Target: DUF1798 domain-containing protein from Cytobacillus, sequence MNMMNKLAKHSKEMLMHLEWIEKRYIDGRKENKKADFFGEVKPYADKVKQELDVWKEEALHFLQSKATKKLWPMQINSAYDQIETCSIQAFYPETSKSRFTNQLQSAKYVVETLLRIVEESEV

Starting binder: QDKADKIEKRFPDIFERAAQYLSENGVYPEDDDDDEDDEDDDEATEEFAKILKEILKEIREEEKKQ

Folding the sequences together gives this model.
């Protein structure tokens, strides 16, 4: 199976998670929605963590084999941490809005940039 | 199911523990303004997330033992 095709698919899925994460946070702040840790937070955080582990491994391998100046391994590591953190913080409106939004947008930029590089490499 | 019950017994108030930590350290729910000079809130926000990530890691390790 082609590693670039897997990475593109998983990056698109990660972008879908980031959209959901942002919406969950916004809805939680508007409605003062309490989180159910075992019913909602843990199942989602576990799902994202498993997908993040795979995505990070594939992304780092891709960058090692495909020399590009547009994205660096340290940015992948940072996005990994930011997405994991946001996937949890989305359920807790006590989280700083500016901090959450900045982390989310930073991670989104990295995933989108990686996806563009991968899709350009397929041509 | 039995694994979920065991973990819940060990960590019954994970949300309450984390929220109490934030309350004791001065973190409050933010209004919808764009004030970006809340450095103390930023530090407590990061510590809250760190606490939850460590709790989740510990729960995952307990699940592996089962």
């Amino acid at each position: 199976m082609n590693m670039m095709n897997k990475l593109a698919k998983h990056s698109k899925e990660m972008l879908m998670h980031l959209e959901w994460i942002e919406k969950r946070y916004i809805d939680g702040r508007k409605e003062n929605k309490k989180a159910d840790f075992f019913g909602e937070v843990k199942p989602y955080a576990d799902k994202v963590k498993q997908e993040l582990d795979v995505w990070k491994e594939e992304a780092l391998h891709f960058l090692q084999s495909k020399a590009t100046k547009k994205l660096w391994p340290m940015q992948i590591n940072s996005a990994y941490d930011q997405i994991e953190t946001c996937s949890i913080q989305a359920f807790y409106p006590e989280t700083s809005k500016s901090r959450f939004t900045n982390q989310l947008q930073s991670a989104k930029y990295v995933v989108e940039t990686l996806l563009r590089i991968v899709e350009e490499s397929e041509v | 199911q039995d694994k979920a019950d065991k973990i819940e017994k060990r960590f019954p108030d994970i949300f309450e523990r984390a929220a109490q930590y934030l309350s004791e350290n001065g973190v409050y729910p933010e209004d919808d303004d764009d004030d970006e000079d809340d450095e103390d809130d930023d530090e407590a926000t990061e510590e809250f997330a760190k606490i939850l990530k460590e709790i989740l890691k510990e729960i995952r390790e307990e699940e592996k033992k089962q």

Every structure and outcome here comes from a prediction, and nothing is measured in the lab.

## Candidate 1: F15→G/E46→K

Binder F15 is in helix 1 and E46 in helix 2. Neither has known contacts, since the starting design, the first baseline, cannot be placed reliably on the target. The candidate ranks about the same. Removing a ring and reversing a charge leave the placement uncertain, and both are dropped.

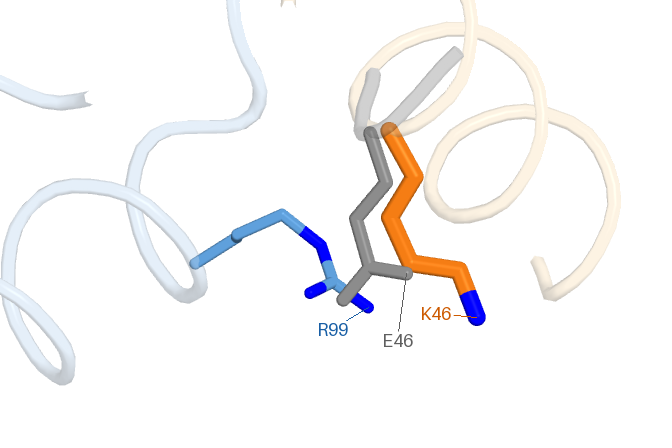
E46→K near target R99, with the old side chain in gray, the new one in orange and target residues in blue. Each close-up shows one of several predicted models, with close polar atoms joined by dashes; the text goes by what most predictions agree on, which may be fewer bonds.

## Candidate 2: I7→K/E30→R

Binder I7, in helix 1, and E30, in a loop, have no established partners. Predicted binding is essentially unchanged. K7 only grazes target F38 and R30 finds no lasting contact, so the added positive charges seem to contribute little. The baseline stays.

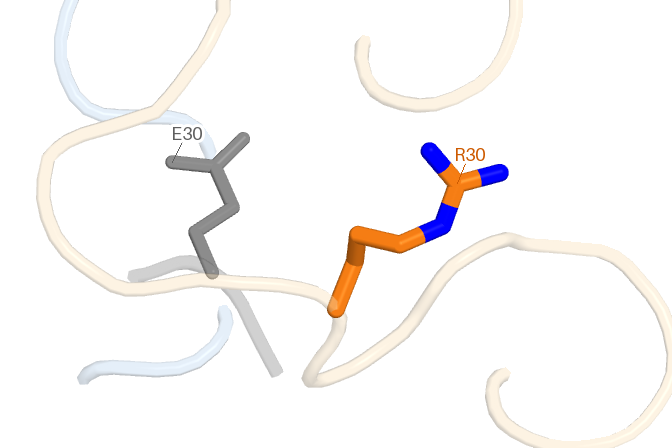
E30→R, with the old binder overlaid on the new pose and no target residue near enough to draw.

## Candidate 3: L22→I/L52→F

These binder leucines, one in each helix, have no assignable contacts. By the model, the candidate is about as likely to bind as the baseline. Both positions remain hydrophobic, the docking remains unresolved, and neither replacement is kept.

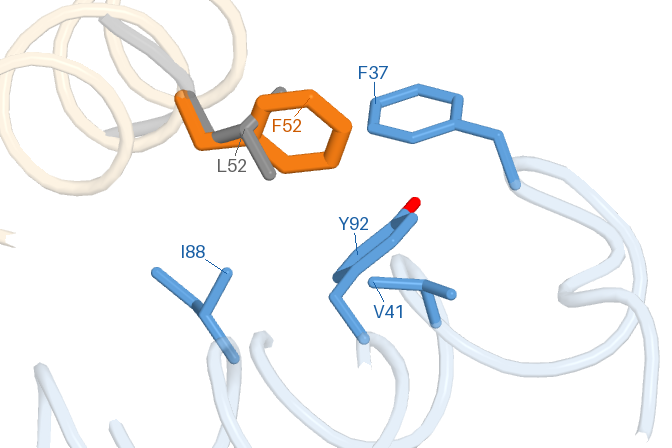
L52→F with target F37, V41, I88 and Y92.

## Candidate 4: A49→G/E63→R

Both binder residues lie in helix 2, without known partners. The candidate ranks worse and is set aside. It has no dependable pose to explain why. Glycine may loosen the helix, or the charge reversal may be unfavorable.

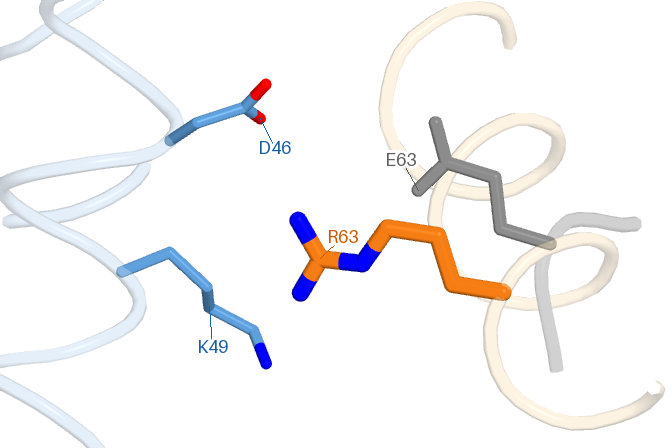
E63→R near target D46 and K49, with the old binder overlaid on the new pose.

## Candidate 5: P29→F

Binder P29 is a loop residue whose contacts are unknown. The ranking holds level. Trading a rigid proline for an aromatic ring produces no convincing placement, so proline stays.

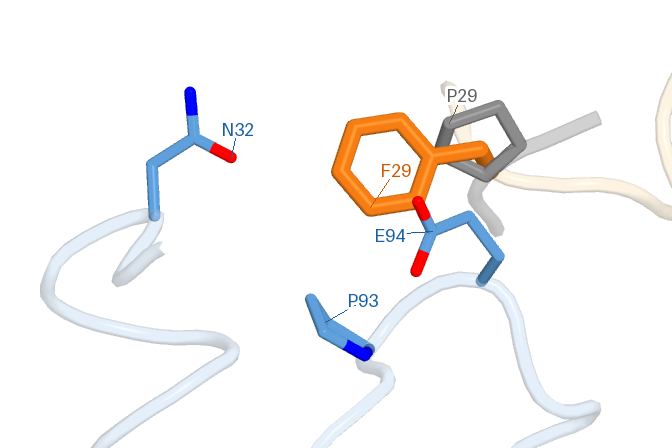
P29→F near target N32, P93 and E94.

## Candidate 6: L52→E

Binder L52, in helix 2, still has no defined partner. Predicted binding is weaker, and the baseline stands. The pose is too uncertain to show a cause, but since phenylalanine was tolerated in candidate 3, this position may prefer a nonpolar side chain to a charge.

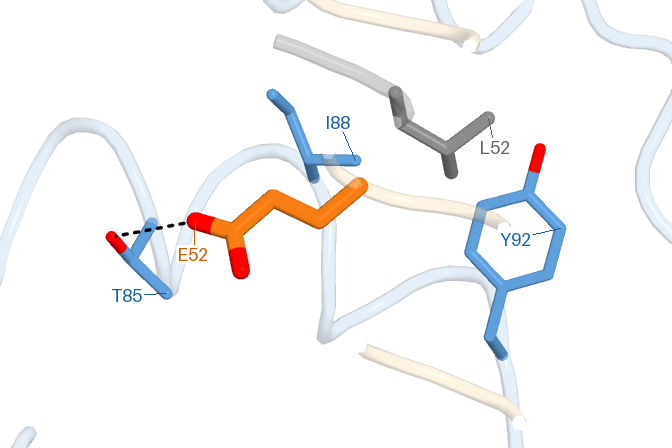
L52→E near target T85, I88 and Y92.

## Candidate 7: L22→I

Binder L22, in helix 1 and without known contacts, now changes alone. The candidate ranks alongside the baseline. Moving the branch point of the side chain does nothing to settle the docking, and leucine is retained.

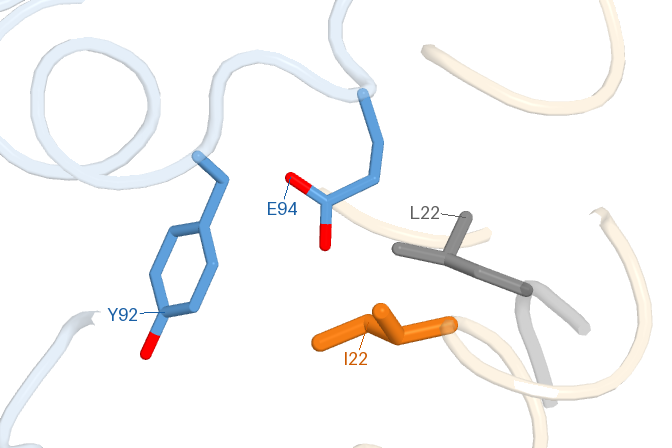
L22→I near target Y92 and E94, with the old binder overlaid on the new pose.

## Candidate 8: A19→L/V27→G

Neither binder A19, in helix 1, nor V27, in the loop, has an established contact. The model finds this candidate more likely to bind, and it becomes the baseline. L19 rests against target Y92, while G27 forms a backbone-to-backbone hydrogen bond with target E94. Leucine probably reaches a ring that alanine cannot, and glycine may let the loop bend toward its partner. Their separate contributions are unknown.

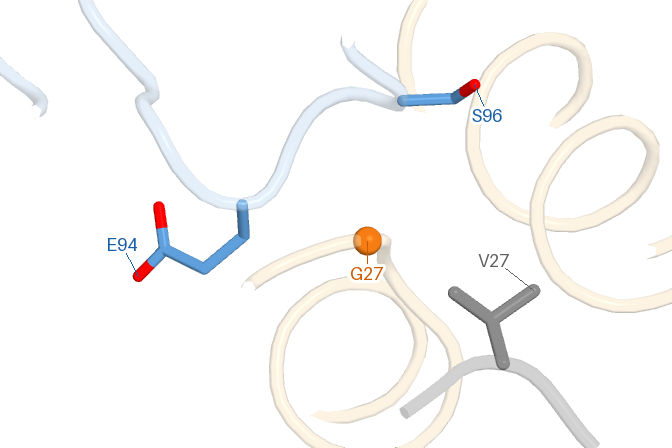
V27→G near target E94 and S96, with the old binder overlaid on the new pose.

## Candidate 9: F15→H/G26→S

Binder F15, in helix 1, lies against target F37, and loop residue G26 brushes target E94. The candidate ranks better, so both replacements carry forward. H15 hydrogen-bonds to target Y92, while S26 still only brushes E94. Binder F11 gains contact with target F37 and F38, and binder I59 leaves F37. Histidine may suit the spot by offering a ring with a polar edge, though its effect is not isolated.

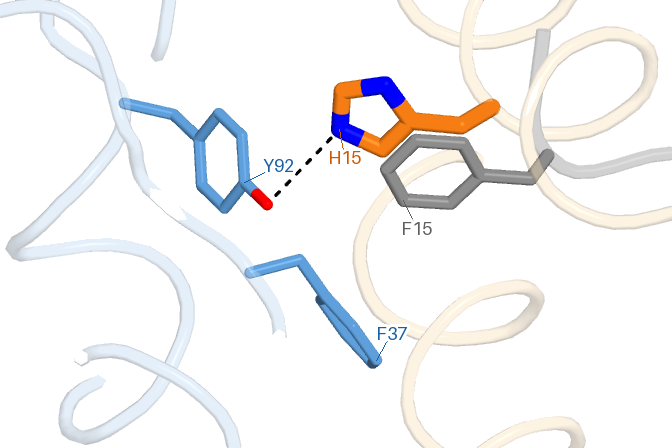
F15→H with target F37 and Y92.

## Candidate 10: D42→L

Binder D42, in helix 2, hydrogen-bonds to target S96 and leans on target R99. With leucine, predicted binding is stronger, giving a new baseline.

L42 itself makes only glancing contact with target S96, S98 and R99, which does not explain the gain. Elsewhere, binder Y28 now hydrogen-bonds to the backbone of target R29 and meets target N32, and binder D37 hydrogen-bonds to target S98. Leucine favors helices more than aspartate does and removes a charge from a very acidic stretch, so it may help the neighboring loop settle.

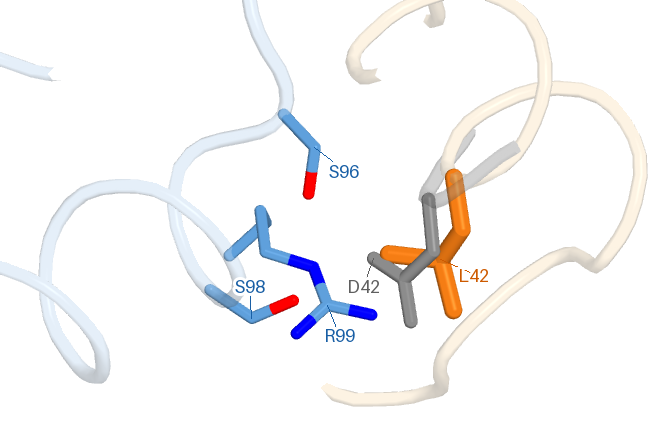
D42→L with target S96, S98 and R99.

## Candidate 11: P12→Q

Binder P12 sits in helix 1 with no persistent target contact. The replacement ranks better and joins the baseline. Q12 and binder E8 now lie against target F38. Binder H15 and I55 reach target F37, which binder F11 gives up. Proline lacks the backbone NH that a helix uses, so glutamine probably allows a more regular helix along these two rings.

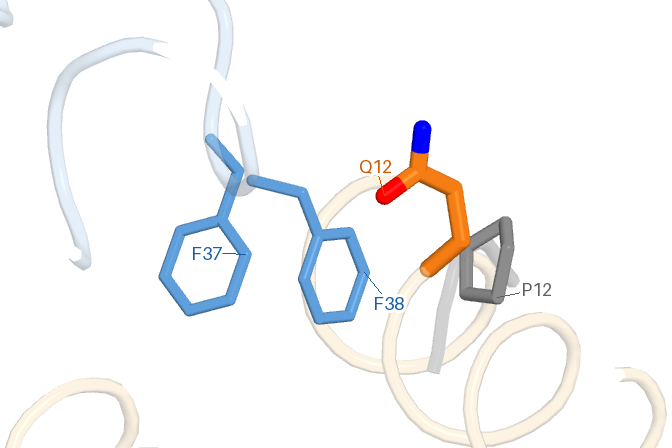
P12→Q with target F37 and F38.

## Candidate 12: D37→P/L52→A

Binder D37, in the loop, now just skims target S98. Binder L52, in helix 2, nestles among target F37, I88 and Y92. This candidate is far less likely to bind, by the model, and is discarded.

P37 presses on S98, but A52 scarcely reaches F37 and I88 and loses Y92. Binder Y28 also lets go of target R29 and N32, and binder E46 of target R99. A gap in the hydrophobic patch is a plausible cause, consistent with candidate 6, although proline could also distort the loop.

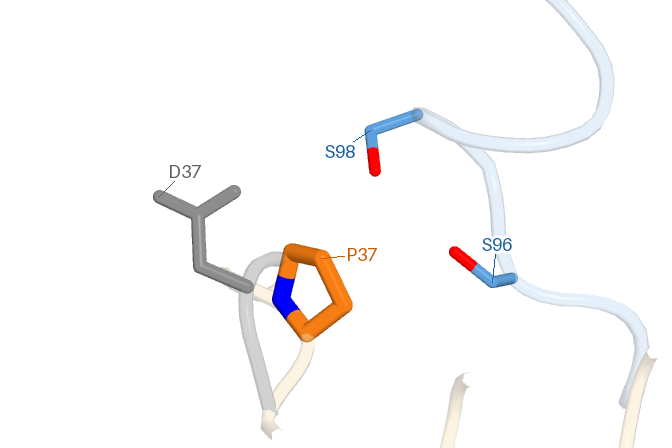
D37→P near target S96 and S98.

## Candidate 13: I59→V

Binder I59, in helix 2, contacts target F37, F38 and K42. Predicted binding hardly moves. The shorter valine keeps only K42, suggesting that the ring contacts at this position are dispensable. The baseline keeps isoleucine.

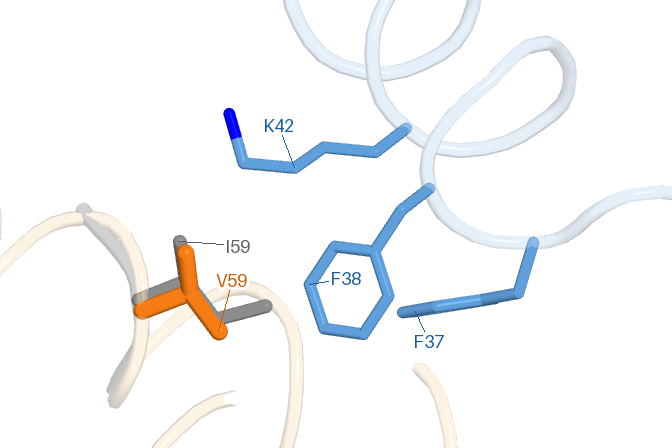
I59→V with target F37, F38 and K42.

## Candidate 14: E8→K

Binder E8, in helix 1, rests on target F38. The candidate ranks no differently and is not adopted. K8 rests on the same ring, so the contact probably depends on the side chain's carbon stem more than its charge.

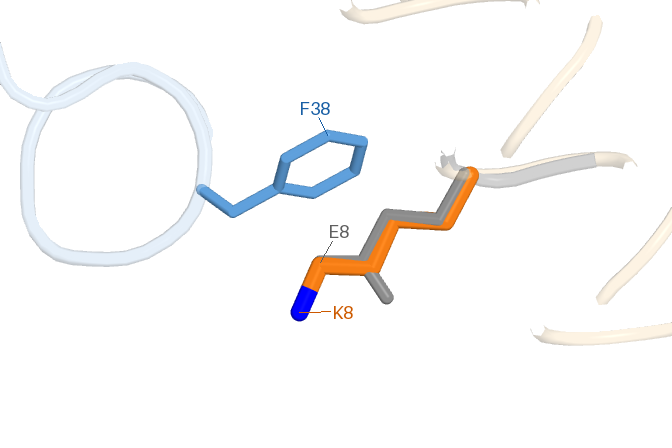
E8→K beside target F38.

## Candidate 15: D33→E

Binder D33, in the acidic loop, lightly touches target K97. The model rates binding about equally likely. E33 keeps the charge but has no stable partner, implying that the original contact matters little. Aspartate stays.

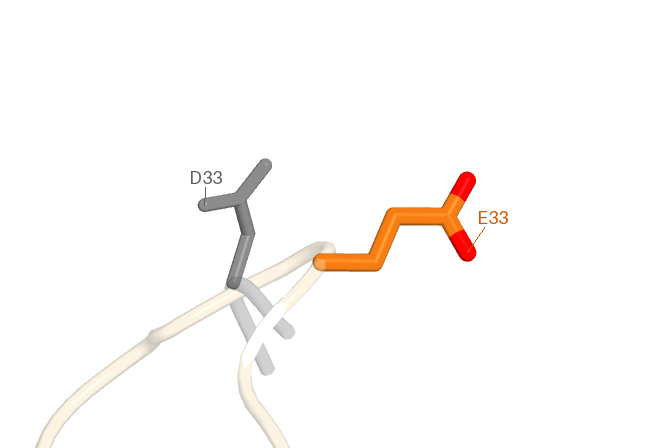
D33→E, with the old binder overlaid on the new pose and no target residue within drawing range.

## Candidate 16: F48→E/I59→L

In binder helix 2, F48 lies against target Y92, and I59 against target F37, F38 and K42. Predicted binding is much weaker, and the pair is rejected. The binder can no longer be placed reliably. A charge in place of the aromatic ring is the likelier cause, given that position 59 tolerated valine, but neither replacement is tested alone.

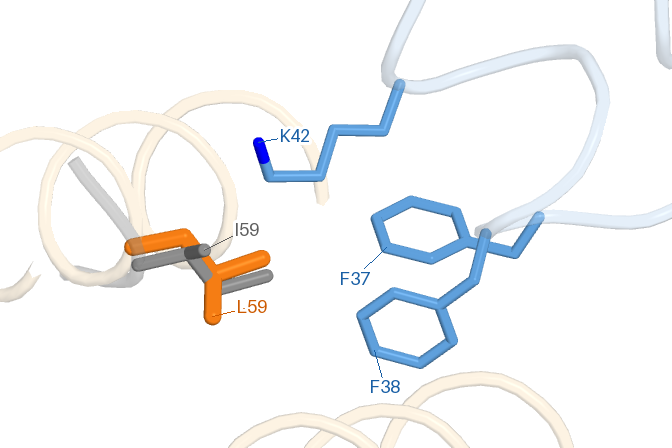
I59→L near target F37, F38 and K42.

## Candidate 17: S26→T

Binder S26, in the loop, now sits against target E94 and hydrogen-bonds to its backbone. The candidate ranks worse, so serine stays. T26 preserves the hydrogen bond, but binder D41 loses target S96, and binder K53 loses its salt bridge to target D81. The extra methyl group may shift the loop and helix 2, though the local contacts do not show how.

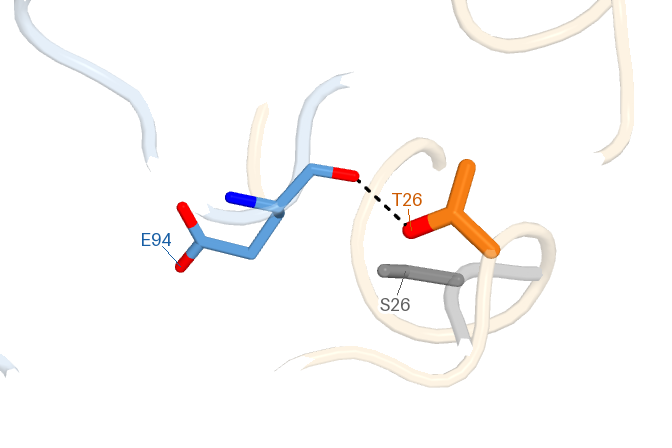
S26→T beside target E94.

## What the target wants

The best design is candidate 11, carrying P12→Q/F15→H/A19→L/G26→S/V27→G/D42→L. It ranks far better than the start and has a confidently predicted interface.

Final binder: QDKADKIEKRFQDIHERALQYLSENSGYPEDDDDDEDDEDDLEATEEFAKILKEILKEIREEEKKQ

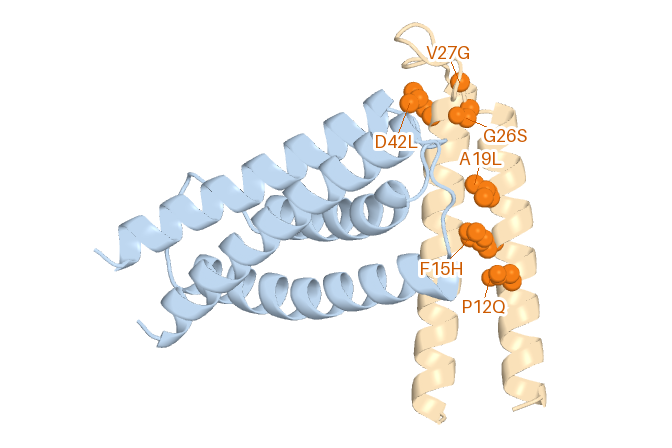
The final complex, with the target in pale blue, the binder in pale orange and side chains that differ from the start as orange spheres.

The predictions favor nonpolar cover for target F37, I88 and Y92, supplied by binder L19, F48, L52, I55 and L56. Binder H15 adds a ring that also hydrogen-bonds to Y92. Near target F38, they favor helix-friendly glutamine over proline at binder position 12, while position 8 accepts either charge and position 59 tolerates valine.

The target's loops take polar partners. Binder S23 and S26 hydrogen-bond to target E94, binder T45 to the backbone of target S96, and binder Y28 to target R29 and N32. Glycine at binder position 27 may help shape this contact, and leucine outranks aspartate at position 42.

Modelled salt bridges join binder E46 to target R99, binder K53 to target D81, binder R60 to target D46, and binder E63 to target K42. Their individual value is untested, and the last two also bring like charges close together.

The predictions argue against glutamate at binder position 52 and threonine at 26. They also caution against alanine at 52, proline at 37, glutamate at 48, leucine at 59, glycine at 49 and arginine at 63, though each of these is seen only alongside another replacement.